Residue replacements in a nanobody against DNA polymerase III subunit beta

The target was DNA polymerase III subunit beta from Azospirillaceae, possibly a single domain of it.

Target sequence: MNPEQAVSKLRAHEAELHRAGVAHLFLVGDSVPAERGGGVELFLDTHDPRFSLIELADIQDRVRAILGRQSDVVTRDSLHPRLRNRIEAEALCVF

Starting nanobody, numbered sequentially along the chain: QVQLQESGGGLVQAGGSLRLSCTTSGLTSTIVNLSWFRQAPGEEREFVGAIVKILGLTDYADSVKGRFTISRDNAKNTFYLQMNSLKTEDTAVYYCAAIGAGSNADDEGNYYWGQGTQVTVSS

The two are predicted to dock like this:
Amino acid sequence: MNPEQAVSKLRAHEAELHRAGVAHLFLVGDSVPAERGGGVELFLDTHDPRFSLIELADIQDRVRAILGRQSDVVTRDSLHPRLRNRIEAEALCVF
Amino acid sequence: QVQLQESGGGLVQAGGSLRLSCTTSGLTSTIVNLSWFRQAPGEEREFVGAIVKILGLTDYADSVKGRFTISRDNAKNTFYLQMNSLKTEDTAVYYCAAIGAGSNADDEGNYYWGQGTQVTVSS
Repeated sequence: MNPEQAVSKLRAHEAELHRAGVAHLFLVGDSVPAERGGGVELFLDTHDPRFSLIELADIQDRVRAILGRQSDVVTRDSLHPRLRNRIEAEALCVF
Repeated sequence: QVQLQESGGGLVQAGGSLRLSCTTSGLTSTIVNLSWFRQAPGEEREFVGAIVKILGLTDYADSVKGRFTISRDNAKNTFYLQMNSLKTEDTAVYYCAAIGAGSNADDEGNYYWGQGTQVTVSS
């Protein structure tokens, strides 16, 4: 699955993901063939002050079902501050 | 809940090498960042380097760039700090620290910490 296909699949479920607590969703490249056993990597923003690991786990399960692949979803704030800008520069905005 | 245990510390002569391990257990799939810190006697704890799970990106303090390398082995739930060209000023207790998904990484109070391992570099 290339990045454009992954973005398209996720966008088709934008309303579902918004209801689960996702304000903005970003796909970080899955371009290394040697990491074929690895998953798709994403980060999100949320505007919900009650957002917790429960919601994040639910969103991760939904993303895995949508893509049919191992996927990891984290919040933007959990990215290491020294590396956050570099990761954001590699990201594709899904919505 | 994540638990961290450092190992591999010891005594080494200046110019030598040492590899530290940080073995992780518990909810290890939630780890987003793994960092190494060190603290010399009478000094504040200082950042050594970090690795982020996403893209496998690393960053290092200027004092160790080119000499230290962070890597990971996902099958063993272990991160490594390879320390080369060691200097006496590298003498410290080394800690690994991790943060999970959903936590704010700007606040070190949100990190899980290991117990530390002593590295002593003799001249």

All structures and binding changes were computed, not measured, and reflect how favorably each variant's interface was predicted.

1. The starting nanobody was the first template, the best design so far against which a mutant was compared. L57V replaced a CDR2 leucine that rested against target L83 and R86. Placed in the template, it seemed unfavorable to predicted binding. Valine kept L83 but no longer reached R86, and nearby binder L55 lost its backbone hydrogen bond to target E41. The shorter, branched side chain probably seated the loop differently.

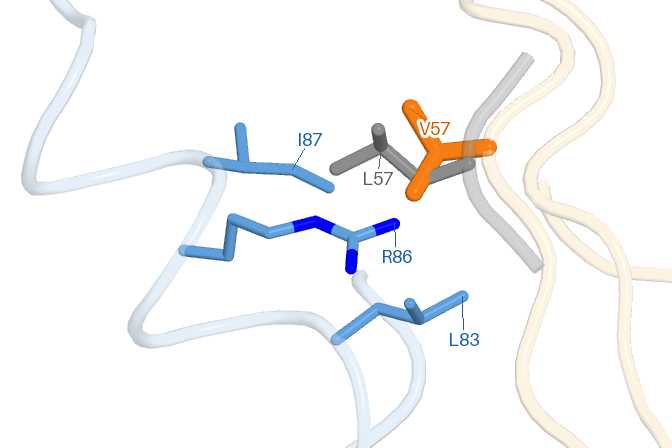
L57V beside target L83, R86 and I87, with the old side chain gray, the new one orange and target residues blue. Each close-up shows one of several predicted models, with close polar atoms joined by dashes; only those that persist from model to model count as bonds in the text.

2. L57S put a small polar residue at the same site, over target L83 and R86. Set against the template, this mutant was predicted to bind more weakly. Serine only grazed both residues, suggesting that it could not supply leucine's nonpolar cover for this helix.

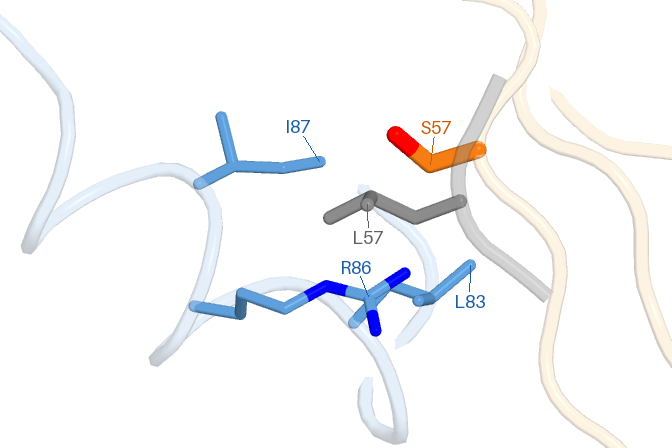
L57S with target L83, R86 and I87.

3. D59Q neutralized a CDR2 aspartate that formed a salt bridge with target R82 and touched L83. The computed result was a loss relative to the template. Glutamine hydrogen-bonded to target R86 instead, while binder L57 came away from target L83 and R86. The new bond apparently did not repay the lost charge pair and packing.

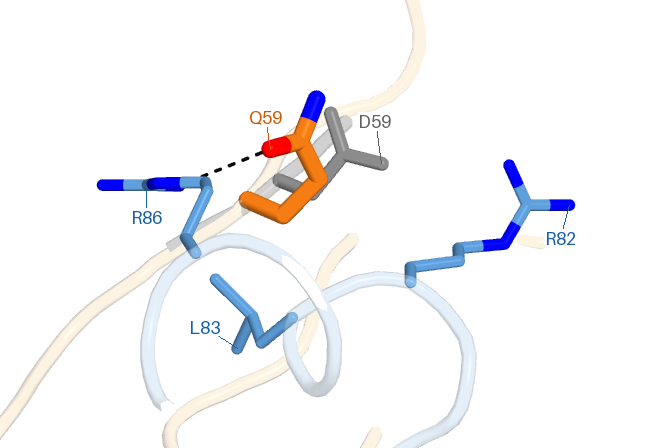
D59Q with target R82, L83 and R86.

4. L55E, T58M and Y111T were combined. In CDR2, L55 had touched target V28 and E90 and bonded through its backbone to E41, while the T58 backbone bonded to target R86. Y111 in CDR3 only brushed target H80. The replacements brought a steep decline in predicted binding, and no reliable complex emerged. A glutamate near target E41 and E90 may have been repelled, but its effect was not isolated.

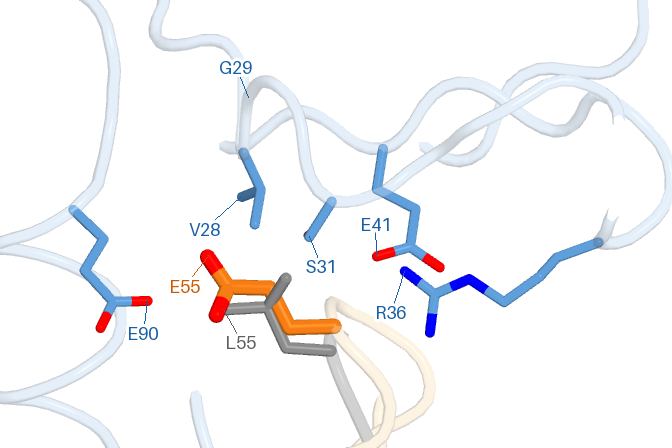
L55E with target V28, E41, E90 and nearby residues.

5. L57E, T58E and A105Y altered the CDR2 pair facing target L83 and R86, along with a CDR3 alanine that lay against target S78 and made a backbone bond with D77. With these in place, the nanobody was expected to bind far worse. Its position on the target was too uncertain to read contacts from. Charge on a nonpolar patch or crowding by tyrosine could have contributed.

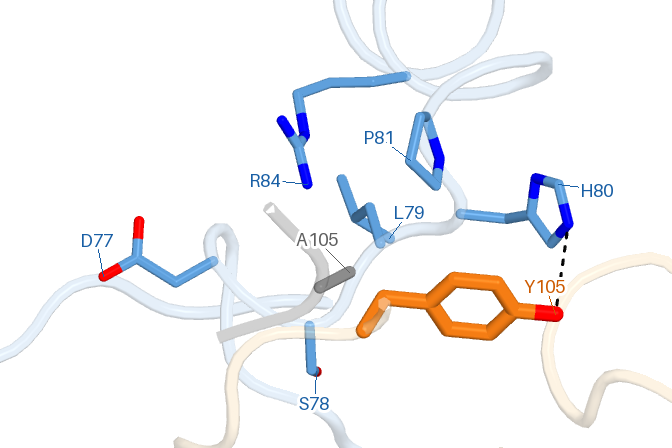
A105Y with target D77, S78, P81 and nearby residues.

6. V32N changed a CDR1 valine that sat against target V74 and S78. The prediction ranked this mutant above the template. Asparagine retained V74 and added hydrogen bonds to the backbone and side chain of S78, although binder N33 lost its bond to the target H80 backbone. An amide probably suited this partly polar site because it could satisfy groups that valine merely covered. The V32N mutant became the template.

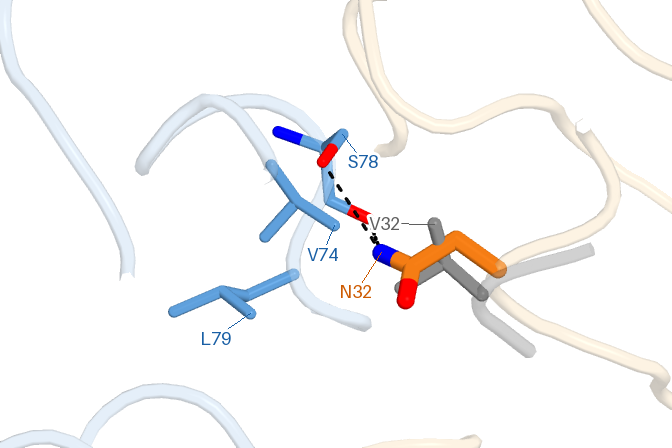
V32N with target V74, S78 and L79.

7. D59V, A101H and N104Y came next. D59 had paired with target R82. In CDR3, A101 had touched target V74 and bonded through its backbone to T75 and S78, while N104 leaned on target D77. The combination appeared strongly unfavorable to predicted binding and gave no dependable pose. Removing the salt bridge and adding rings to a closely fitted loop were both plausible causes.

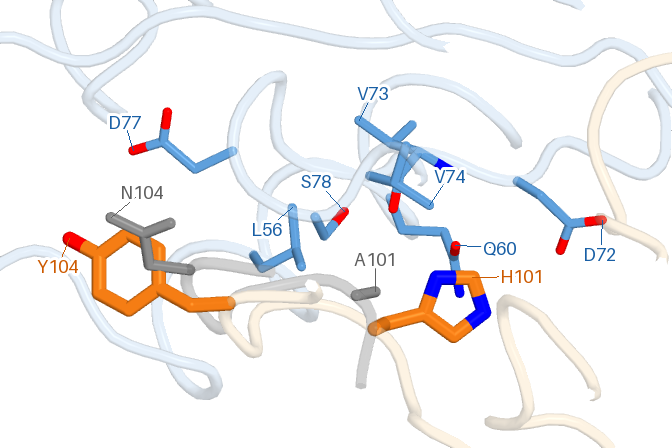
A101H and N104Y with target L56, V74, D77, S78 and nearby residues.

8. A101S and D106K changed the alanine on target V74 and a CDR3 aspartate that formed a salt bridge with target R84. Compared with the template, the mutant was modelled as the weaker binder. Serine preserved the alanine's contacts, whereas lysine lay against target P81 with its positive charge near R84. That long, like-charged side chain was the likelier culprit, though neither replacement was tested alone.

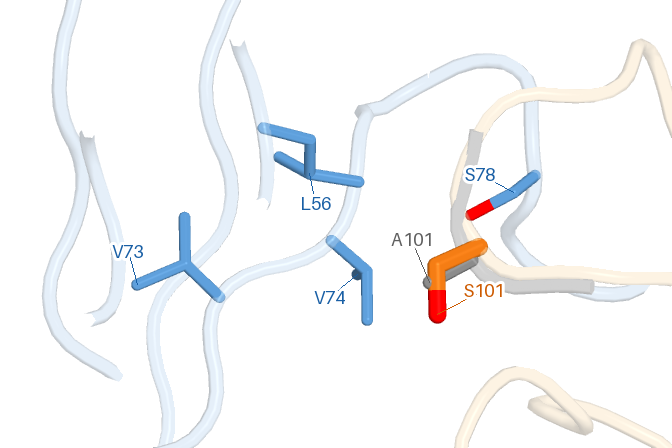
A101S with target L56, V73, V74 and S78.

9. N33D, L55G and N104S were tested together. N33 in CDR1 had bonded to the target S78 backbone and touched H80. L55 had spread over target V28, D30, S31, R36 and E90, and N104 had met target D77. The predicted result was a large loss. Glycine kept only the backbone bond to target E41, serine scarcely reached D77, and hydrogen bonds from binder positions 32 and 33 to S78 disappeared. Weakening several anchors at once probably explained the drop.

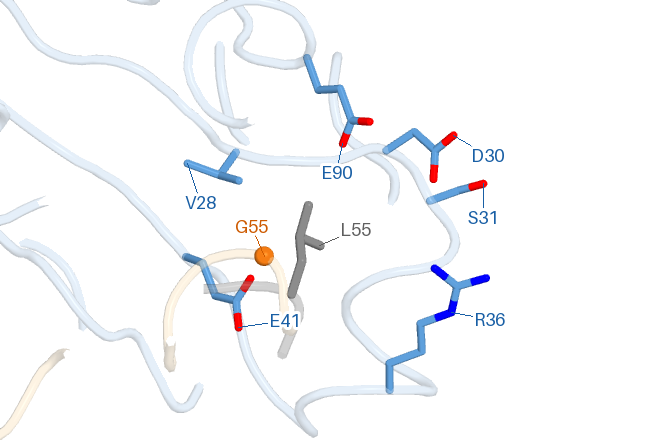
L55G with target V28, D30, S31, R36, E41 and E90.

10. V52T and L55R replaced a CDR2 valine on target L83 and the leucine lying between target V28 and E90. Introducing them produced essentially no shift in predicted binding, so the template stayed. Threonine touched target L83 and I87. Arginine kept V28 and the backbone bond to E41 and formed a salt bridge with E90, which may have offset its narrower packing.

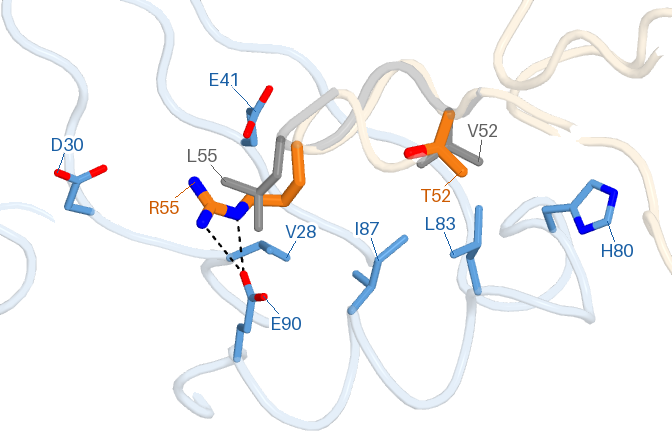
L55R and V52T with target V28, E41, L83, I87, E90 and nearby residues.

11. L55M and L57I exchanged the leucines on target V28 and L83, respectively, for other nonpolar residues. With both in place, the nanobody was predicted to bind worse. Methionine gave up target D30, S31 and R36 but reached I87, and isoleucine touched target L83, R86 and I87. These contacts did not clearly explain the loss.

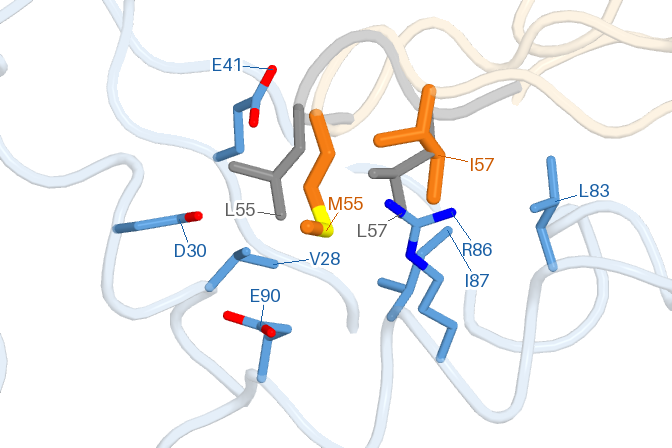
L55M and L57I with target V28, L83, R86, I87, E90 and nearby residues.

12. G100T and G102A added side chains to CDR3. G100 had only skimmed target S78, and G102 had been in faint contact with target L53, L56, T75 and S78. The mutant ranked above the template in predicted binding. Both new residues met target L53, as did binder T30, and A102 also touched target S52. Small side chains probably filled unused space and may have stiffened the loop. The pair was carried forward, with the credit undivided.

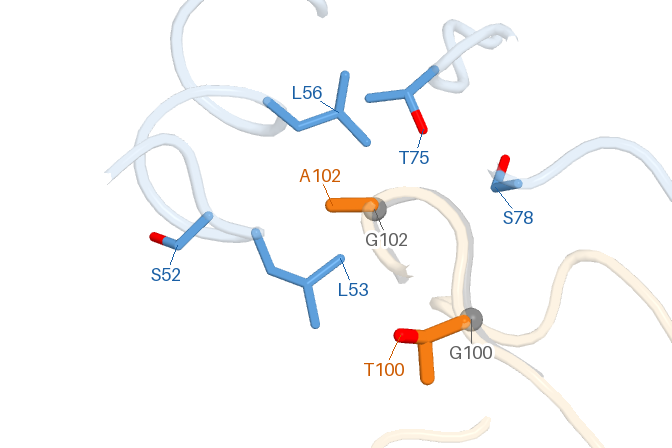
G102A and G100T with target S52, L53, L56, T75 and S78.

13. G56L, A101V and S103T enlarged a CDR2 glycine with no lasting target contact, the alanine on target V74, and a CDR3 serine whose backbone bonded to target S78. Together they seemed highly unfavorable to predicted binding. The backbone bonds survived and valine reached target L56, but binder T30 lost target L53 and binder A102 lost target S52. Branching may have nudged CDR3 aside, or CDR2 may have needed glycine's flexibility.

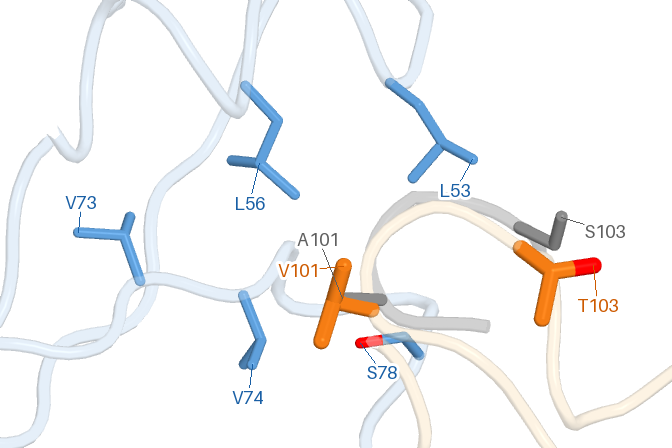
A101V and S103T with target L53, L56, V73, V74 and S78.

14. L57F and I99P changed the leucine on target L83 and R86 and a CDR3 isoleucine that just brushed target S78. Against the template, the mutant was predicted to bind much more weakly. Phenylalanine added target I87, yet binder N32 lost its hydrogen bonds to S78. Proline may have distorted the base of CDR3 and disturbed CDR1, though the ring could also have shifted the fit.

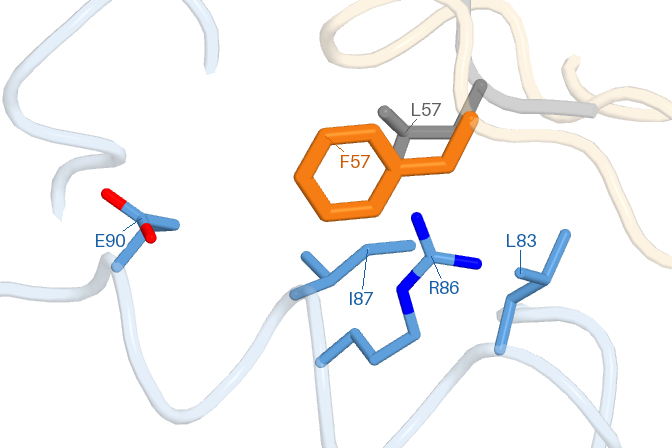
L57F with target L83, R86, I87 and E90.

15. T30S and L55R replaced a CDR1 threonine touching target L53 and the leucine spanning target V28 and E90. The computed result was about parity with the template, which was kept. Serine still touched L53, and arginine again paired with E90, while binder K53 lost its salt bridge to target D72. Gains and losses appeared to balance.

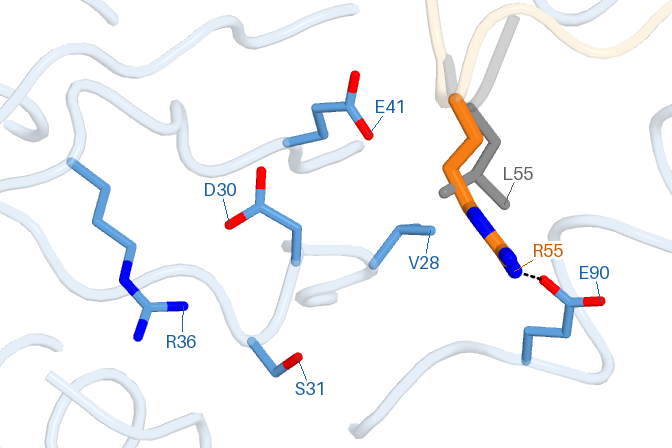
L55R with target V28, D30, S31, R36, E41 and E90.

16. T30S, V52T and I99A involved residues that touched target L53, target L83 and, faintly, target S78. Introducing them improved predicted binding. S30 and T52 kept their partners, while A99 made no persistent target contact. Binder I54 gained target V74 and binder L55 gained target I87, although the T58 backbone bond to target R86 was lost. The first two replacements had appeared in neutral mutants, hinting that a smaller residue at 99 let the loops settle, but I99A was never isolated. All three entered the template.

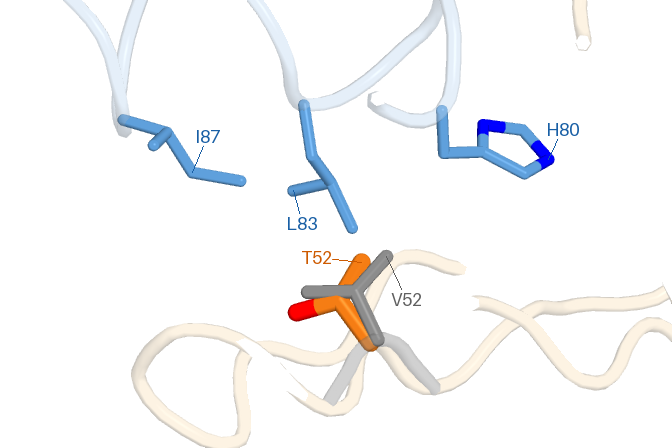
V52T with target H80, L83 and I87.

17. D106F replaced the aspartate paired with target R84. With it in place, the nanobody was expected to bind worse. Phenylalanine lay against target P81 and R84, but the salt bridge was gone. A bulky nonpolar ring was probably a poor match for this charged spot.

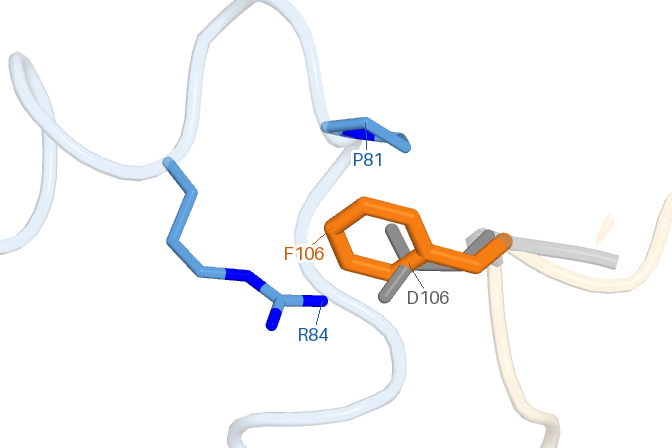
D106F with target P81 and R84.

18. D106S put a small neutral residue in place of the same partner of target R84. The prediction ranked this mutant alongside the template, which was retained. Serine hardly touched target P81 or R84, so the salt bridge appeared dispensable. The earlier losses with phenylalanine and lysine more likely reflected what those larger side chains introduced.

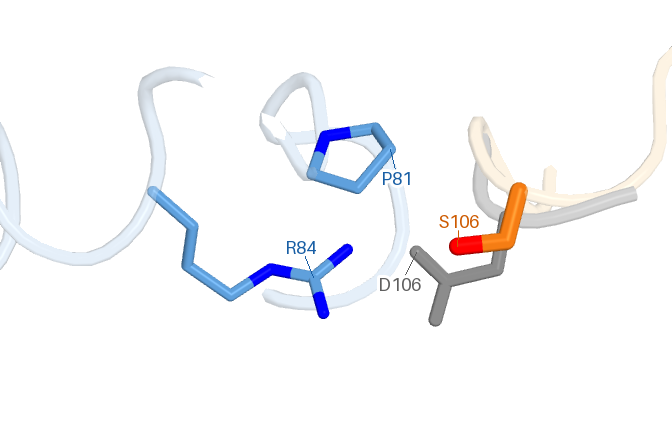
D106S with target P81 and R84.

19. T52V, S103Q and A105L restored valine against target L83 and enlarged the CDR3 residues whose backbones bonded to target S78 and D77. The set seemed very unfavorable to predicted binding. Those bonds persisted and leucine reached target P81, but binder I54, L55 and A102 lost target V74, I87 and S52, respectively. Since valine had served in earlier templates, added bulk in CDR3 was the more plausible cause.

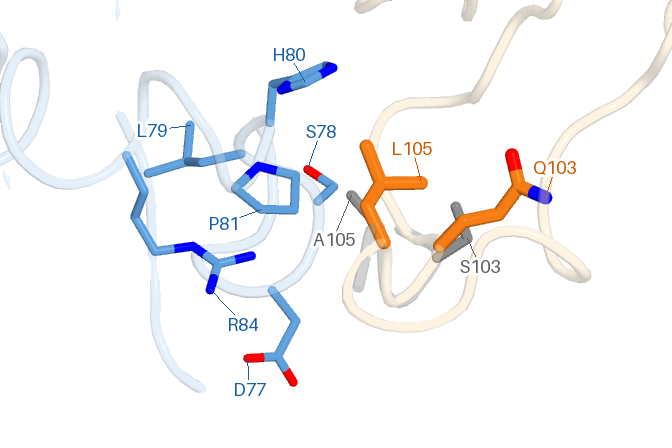
A105L and S103Q with target D77, S78, P81, R84 and nearby residues.

The best design overall was mutant 16, carrying T30S, V32N, V52T, I99A, G100T and G102A. It was predicted to bind far better than the starting nanobody, with a confidently modelled interface.

Final sequence: QVQLQESGGGLVQAGGSLRLSCTTSGLTSSINNLSWFRQAPGEEREFVGAITKILGLTDYADSVKGRFTISRDNAKNTFYLQMNSLKTEDTAVYYCAAATAASNADDEGNYYWGQGTQVTVSS

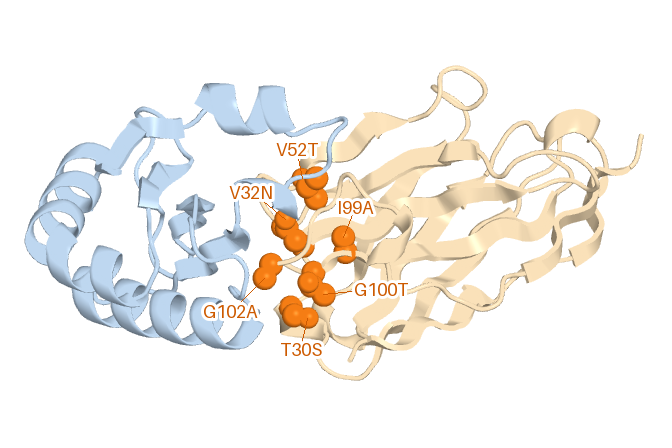
The whole final complex, with the target pale blue, the binder pale orange and side chains that differ from the start as orange spheres.

For this target, the predictions favored a polar grip on the stretch from T75 to H80. Binder N32 and N33 supplied amides to target S78, while the backbones of binder A101, S103 and A105 bonded to target T75, S78 and D77. Small side chains suited this part of CDR3, with T100 and A102 reaching target L53 and alanine at 99.

In CDR2, the predictions favored nonpolar I54 and L55 near target V28 and I87, leucine at 57 over target L83 and R86, and aspartate at 59 opposite target R82. Binder F47 and A50 covered target H80. Arginine appeared tolerable at binder position 55, as did serine in place of D106.

The predictions argued against shortening L57 or neutralizing D59, and against a large side chain at 106. On the weaker evidence of combined replacements, they also disfavored glutamate or glycine at 55, proline at 99, and added bulk at 101, 103 or 105. Extra contacts alone did not ensure better predicted binding.